The starting design is an 84-residue minibinder that lays its second helix across the strands of a DUF2195 family protein from Pseudomonadota, while its first helix meets an acidic loop.

Target sequence: MAARKYKFIFVFLVSSCAVANDSGSINISNQLSSCITVTNTAVSEDSEIPVFSFDLKVDKPISECGCKSALGAYTVYTISGDFKSYILGGKVGFIASSHKLLPLSAEKKLINKKKLVIELSCAQPD

Starting binder: RRFRSARERFRRALREFRRRFSRRITAFFLNLLAARLNGDPPPQFSFERYPGGDPLSPAERAEFREARRFFRAHGSAFDARLAA

The predicted pose of the binder on its target:
């Protein structure tokens, strides 16, 4: 039922990623893509803690993407076959355009050589 | 004559932290450090549900208190990463 026109172009257009760990990949799943833009992505391998860096551009307030506050969240998963394993997550400010640094894992071995997804979303109230 | 750069002090403190404390506790403090690096508000202290995480067990809560003391005691090393 693929009838309705322009949705097919809009699937994960922007993903970018790629840096990275040998034989692994990094995919960025921006669930707030109509409000924020992610560019200039990189992963630092400076220490045993991998850090993802990017430039955040805030195109409009994330409340217009359904968020209840100006804090967003990021979540890091690995994917191995059919299994999705949570690694790390936290809150991150999406208030103003800025450069962001997000730790990906408590240690590099947890993500090395794996498919990694960094999901950007609204923060859930806890 | 040997000087340790701010980066080297940070790496040593973080390596020792990771050796002493569990992955869950280390992940919490990485999120706290990320908030400081980004200029974001720190996470509110409540025991501490991360997305997809279970509440901390009593043993993990005791470990968290010890890890917080370590983090405070090494604050200058962790702050040195921010100083660039």
């Amino acid at each position: 039922m693929a009838a309705r026109k322009y949705k097919f172009i809009f699937v994960f257009l922007v993903s970018s990623c790629a840096v990275a760990n040998d034989s692994g990949s990094i995919n960025i799943s921006n669930q707030l893509s109509s409000c924020i833009t992610v560019t200039n992505t990189a992963v630092s391998e400076d220490s045993e803690i991998p850090v993802f860096s990017f430039d955040l551009k805030v195109d409009k307030p994330i409340s217009e993407c359904g968020c209840k506050s100006a804090l967003g969240a990021y979540t890091v998963y690995t994917i191995s076959g059919d299994f999705k394993s949570y690694i790390l997550g936290g809150k991150v400010g999406f208030i103003a355009s800025s450069h962001k640094l997000l730790p990906l894992s408590a240690e590099k071995k947890l993500i090395n050589k794996k498919k990694l997804v960094i999901e950007l979303s609204c923060a859930q109230p806890d | 004559r040997r000087f340790r750069s701010a980066r080297e002090r940070f790496r040593r403190a973080l390596r020792e932290f990771r050796r002493r404390f569990s992955r869950r506790i280390t992940a919490f403090f990485l999120n706290l450090l990320a908030a400081r690096l980004n200029g974001d508000p720190p996470p509110q202290f409540s025991f501490e549900r991360y997305p997809g995480g279970d509440p901390l067990s009593p043993a993990e809560r005791a470990e968290f208190r010890e890890a917080r003391r370590f983090f405070r005691a090494h604050g200058s090393a962790f702050d040195a990463r921010l100083a660039a």

On the binder's first helix, R7 and R11 form salt bridges with target D46, and R18 with target E48. On the second, L30, A34 and L37 supply nonpolar contacts, while N31 and N38 make hydrogen bonds. All structures and outcomes here are computed, not measured.

## Candidate 1

How would you characterise the predicted effect on binding of L30→V with R81→H?

Result: Impaired binding is predicted. Binder L30 nestles among target I49, L88, P103 and A106, whereas loop residue R81 has no lasting partner. The variant cannot be placed reliably. A shorter reach at position 30 is a plausible cause, but this pair does not separate the swaps. The starting design stays.

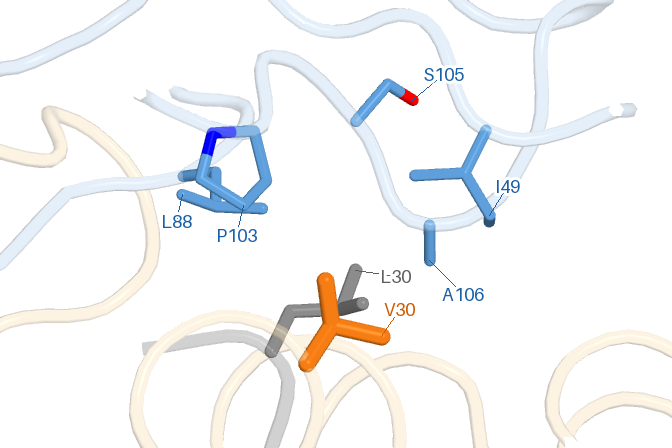
L30→V, overlaid on the earlier pose, with the old side chain gray, the new one orange, and target I49, L88, P103, S105 and A106 blue. Each close-up shows one of several predicted models, with close polar atoms joined by dashes; the text counts only contacts that most of the models share.

## Candidate 2

If you try A34→M with A84→V, what do you anticipate?

Result: A large predicted improvement. On the second helix, A34 touches only target P103; methionine also reaches V51 and L101. At the binder's tail, V84 meets those same two residues, where alanine has no steady contact. The pose shifts, and binder R11 loses its salt bridge to target D46. Fuller cover of the nonpolar strand surface probably outweighs that loss. Both swaps carry forward.

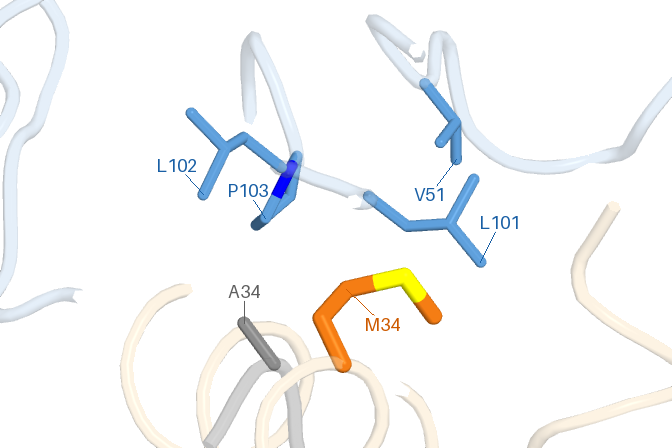
A34→M beside target V51, L101, L102 and P103.

## Candidate 3

Say we build A83→L into the binder. Gain, loss, or no real change?

Result: A predicted loss. This tail position keeps its backbone hydrogen bond to target S47, and leucine adds contact with target I49, which binder L14 gives up. That exchange does not clearly explain the decline. The swap is set aside.

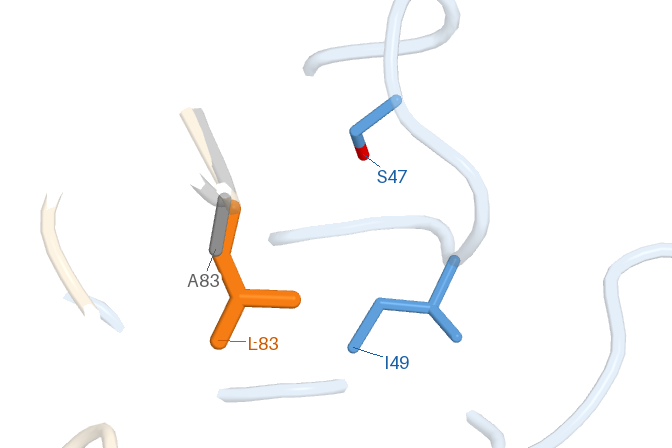
A83→L beside target S47 and I49.

## Candidate 4

Would T26→A count as an affinity-maturing change?

Result: No, it sharply erodes predicted affinity. T26, on the second helix, rests against target A106, and with alanine no dependable pose emerges. Threonine's extra bulk may help seat the helix against this target loop, and it stays.

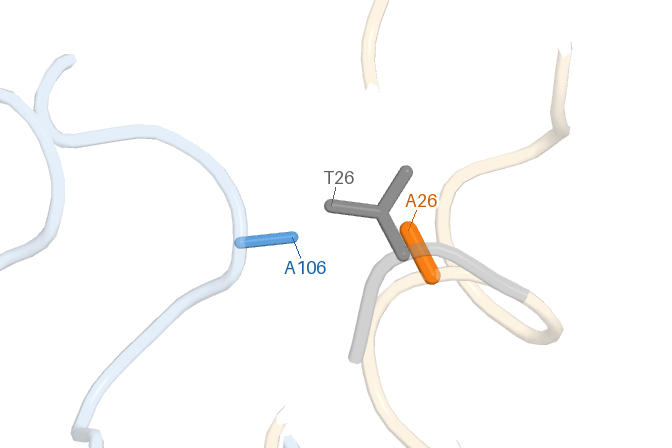
T26→A beside target A106.

## Candidate 5

Could you tell me whether L37→F is likely to hurt the interaction?

Result: No, it is predicted to help. L37, on the second helix, touches target L101; phenylalanine keeps that contact and adds H99. Its broad ring presumably spans the two neighbouring strand side chains better. This becomes the best design so far.

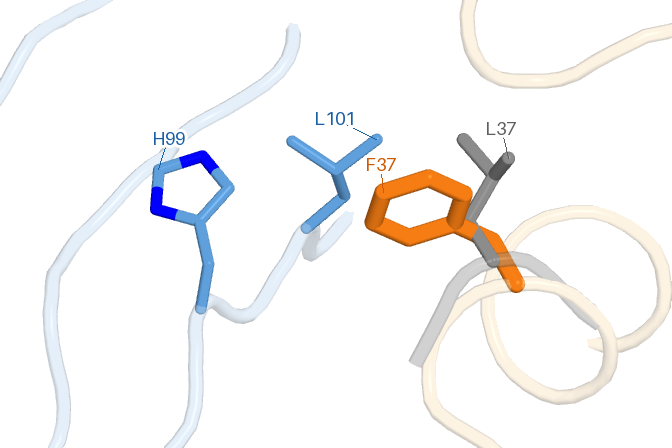
L37→F beside target H99 and L101.

## Candidate 6

Frankly, is L30→V alone bad news for binding?

Result: Yes, predicted binding suffers badly. In the best design so far, L30 lies against target I49, P103 and A106; with valine, the binder finds no convincing placement. Valine is shorter and less suited to a helix, and either could matter. Leucine stays.

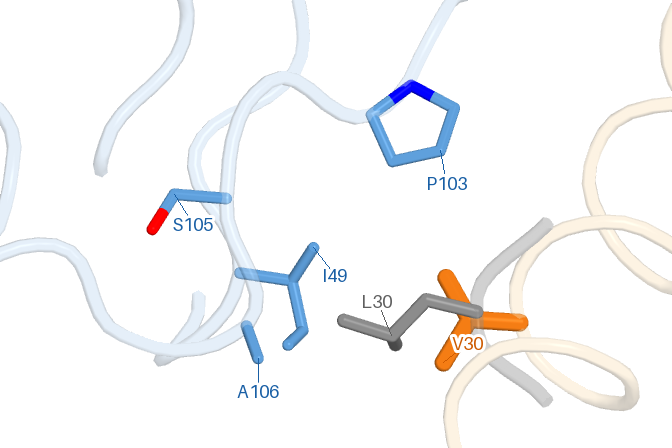
L30→V beside target I49, P103, S105 and A106.

## Candidate 7

How would you describe binding after R18→K with F37→N?

Result: Severely impaired, by prediction. Binder R18 holds target E48 through a salt bridge and a bond to its backbone, while F37 covers target H99 and L101. The variant has no trustworthy pose. Lysine offers fewer hydrogen-bonding options and asparagine lacks the ring, so either may contribute. Neither is kept.

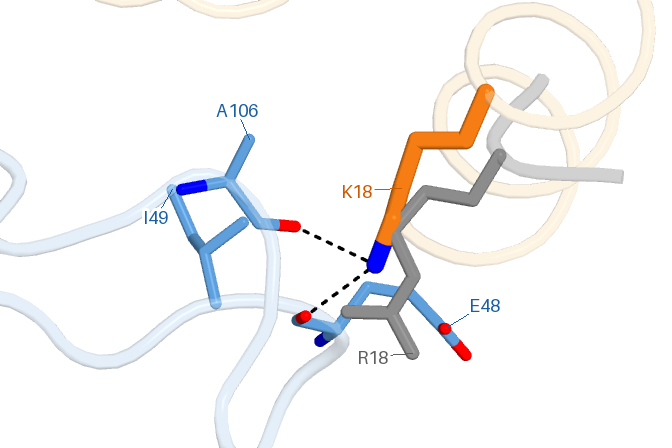
R18→K beside target E48, I49 and A106.

## Candidate 8

What would you expect from trying A83→S?

Result: A steep predicted decline. The backbone of binder A83 bonds to target S44 and S47, and the residue leans on target I49. With serine, the pose is uncertain. A hydroxyl may be costly to bury beside that nonpolar side chain. The swap is dropped.

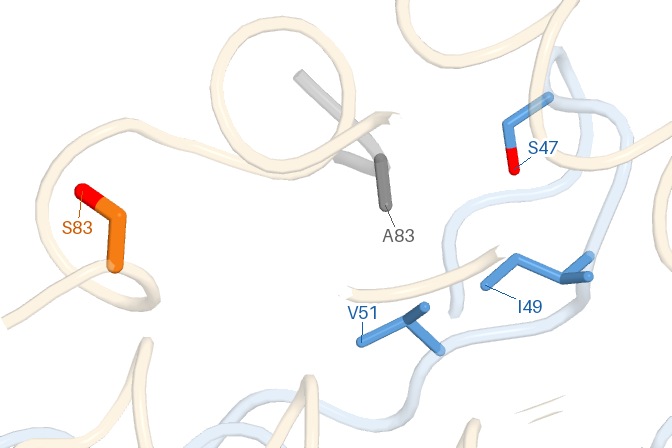
A83→S, overlaid on the earlier pose, beside target S47, I49 and V51.

## Candidate 9

Suppose we make M34→A and R49→N. Gain, loss, or little change?

Result: A large predicted loss. Binder M34 touches target V51, L101, L102 and P103, and alanine retains only P103. The tail also loses contact with target I49 and V51. Binder loop position 49 has no steady partner before or after, so uncovered nonpolar surface is the likelier explanation, though neither swap is isolated. Both are dropped.

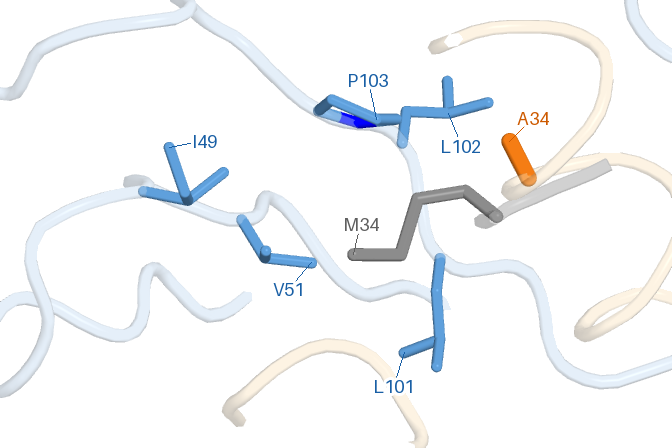
M34→A beside target I49, V51, L101, L102 and P103.

## Candidate 10

Do A80→P and A83→Q together mature affinity?

Result: No, modelled affinity falls a long way. Binder position 80 only grazes target L101 either way. Q83 loses alanine's backbone bonds to target S44 and S47 and its contact with I49. A long polar side chain may unseat the tail, though proline could share the blame. The pair is not kept.

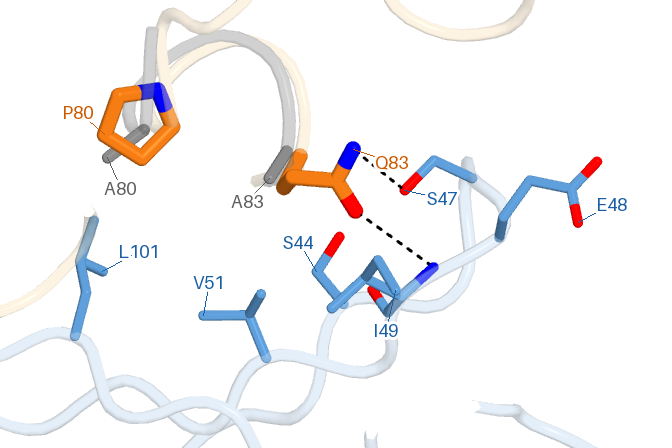
A83→Q and A80→P beside target S44, S47, E48, I49, V51 and L101.

## Candidate 11

Would you say that M34→A, A80→P and A83→L together are likely to hurt the interaction?

Result: No, they are predicted to help. Binder position 34 again retreats to target P103, but now L83 covers target V51 and L101 while keeping a backbone bond to S47. P80 merely brushes target L101. Binder F10 gains contact with target S47, and R18 trades its salt bridge to target E48 for contact with I49.

Each swap has appeared in a losing candidate, so context matters. One reading is that M34 and L83 compete for the same patch, and shrinking one admits the other. Proline may also stiffen the tail. All three carry forward.

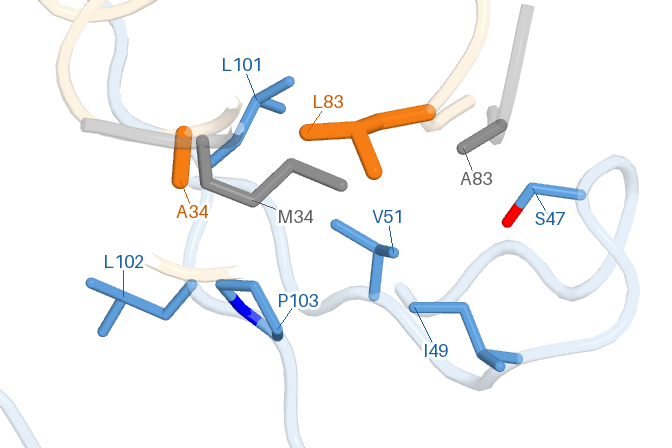
A83→L and M34→A beside target S47, I49, V51, L101, L102 and P103.

## Candidate 12

Plainly put, are N38→H, R49→K and L82→E bad news?

Result: Yes, predicted binding suffers. On the second helix, H38 preserves asparagine's contact with target K100 and its bond to the L101 backbone, but binder D40 loses its salt bridge to K100. In the binder's loops, position 49 stays unengaged and E82 gives up leucine's faint touch on target S47. No single swap can be blamed, and none is kept.

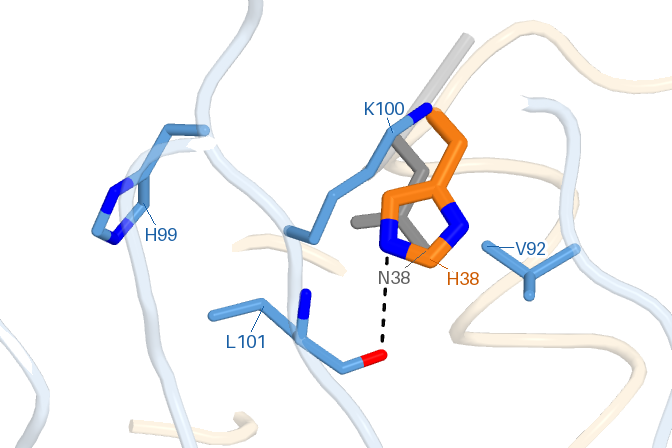
N38→H beside target V92, H99, K100 and L101.

## Candidate 13

How would you characterise the effect of L83→Q?

Result: Greatly impaired binding is predicted. Glutamine loses both the backbone bond to target S47 and leucine's hold on target V51 and L101. The pose shifts, and binder F37 leaves target H99. Taken with the serine variant, this suggests that position 83 needs a nonpolar side chain. Leucine stays.

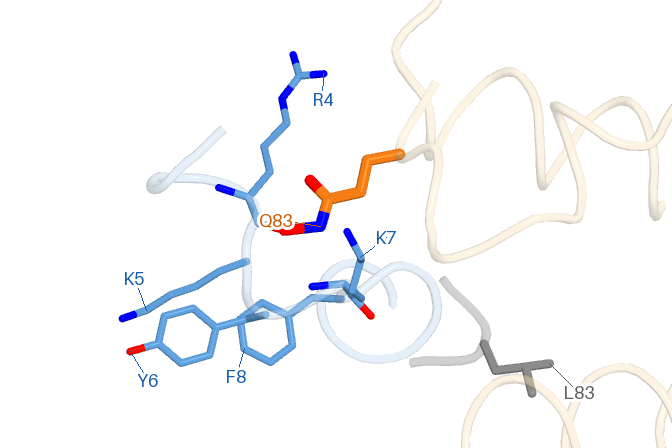
L83→Q, with the old binder overlaid on the new pose, and target R4, K5, Y6, K7 and F8.

## Candidate 14

If you try N31→A, what outcome do you anticipate?

Result: A large predicted decline. From the second helix, N31 hydrogen-bonds to target Y74 and the backbone of G89. Alanine makes neither bond and only skims target P103. The amide appears to be a polar anchor, and it is retained.

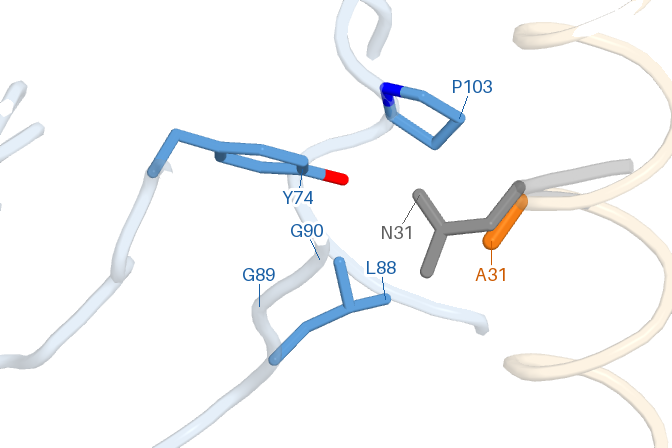
N31→A beside target Y74, L88, G89, G90 and P103.

## Candidate 15

Say we introduce R11→Y. Gain, loss, or no real change?

Result: A heavy predicted loss. R11, on the first helix, bonds to the backbone of target D46 and lies along S47 and E48; tyrosine keeps only the E48 contact. Binder F10 and L83 also let go of target S47, and the binder's own E48 ends up near the like-charged target D126. Flexible, positive arginine probably suits the acidic loop better than a rigid ring, and it stays.

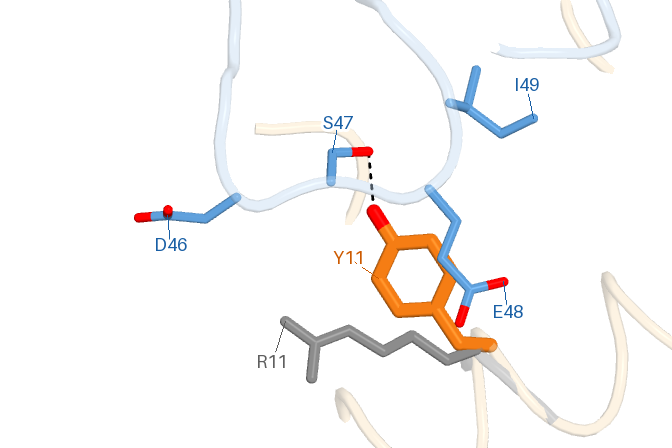
R11→Y beside target D46, S47, E48 and I49.

## Candidate 16

Would A34→E with V84→A be considered affinity-maturing?

Result: No, predicted affinity erodes sharply. Binder A34 sits against target P103, and V84 against target S44, V51 and L101. The variant yields no reliable pose. A charge beside nonpolar residues and a smaller tail side chain could each be costly. Both swaps are dropped.

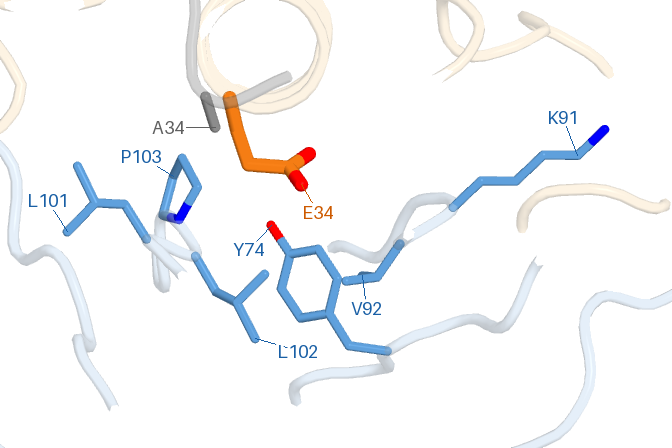
A34→E beside target Y74, K91, V92, L101, L102 and P103.

## Candidate 17

Honestly, is N38→E bad news for binding?

Result: Yes, predicted binding suffers greatly. Glutamate gains a salt bridge with target K100 but loses the hydrogen bond to the target's L101 backbone. Unlike asparagine or histidine, a charged carboxylate cannot donate a hydrogen bond, and the new charge pair apparently does not compensate. Asparagine stays.

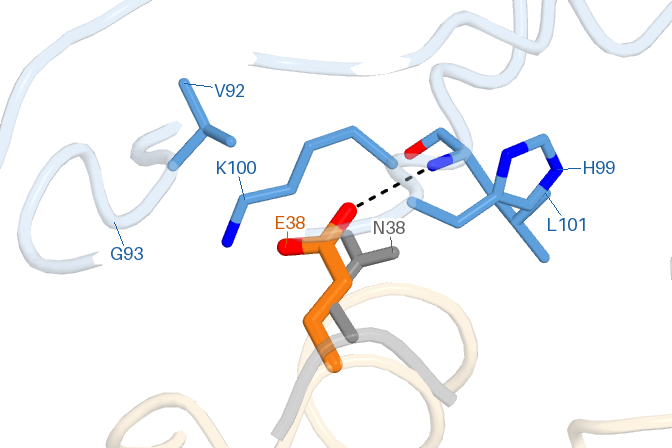
N38→E beside target V92, G93, H99, K100 and L101.

## What this target wants

The best design overall is candidate 11, predicted to bind far better than the start. It differs from the start by L37→F, A80→P, A83→L and A84→V.

Final binder: RRFRSARERFRRALREFRRRFSRRITAFFLNLLAARFNGDPPPQFSFERYPGGDPLSPAERAEFREARRFFRAHGSAFDPRLLV

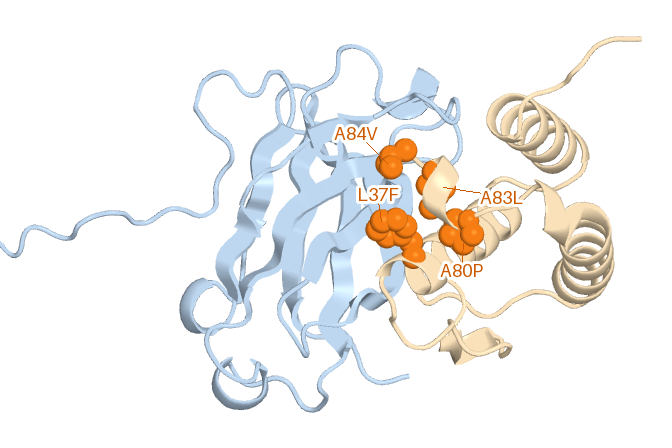
The whole final complex, with the target pale blue, the binder pale orange, and side chains that differ from the start as orange spheres.

The predictions favor nonpolar cover over target V51 and L101. Binder V84 supplies it alongside either M34 or, in the better combination, L83 with A34 and P80. Along the second helix, they favor threonine at 26, leucine at 30 and an aromatic ring at 37, facing target H99 and L101.

Around that core, they favor well-placed hydrogen bonds: binder N31 to target Y74 and G89, binder N38 to target L101, and binder R11 to the acidic loop. They argue against shortening positions 26, 30 or 31, or placing a polar side chain at 83, tyrosine at 11 or glutamate at 38. Bulk at 34 and 83 is best chosen jointly, since the two appear to share one patch of the target.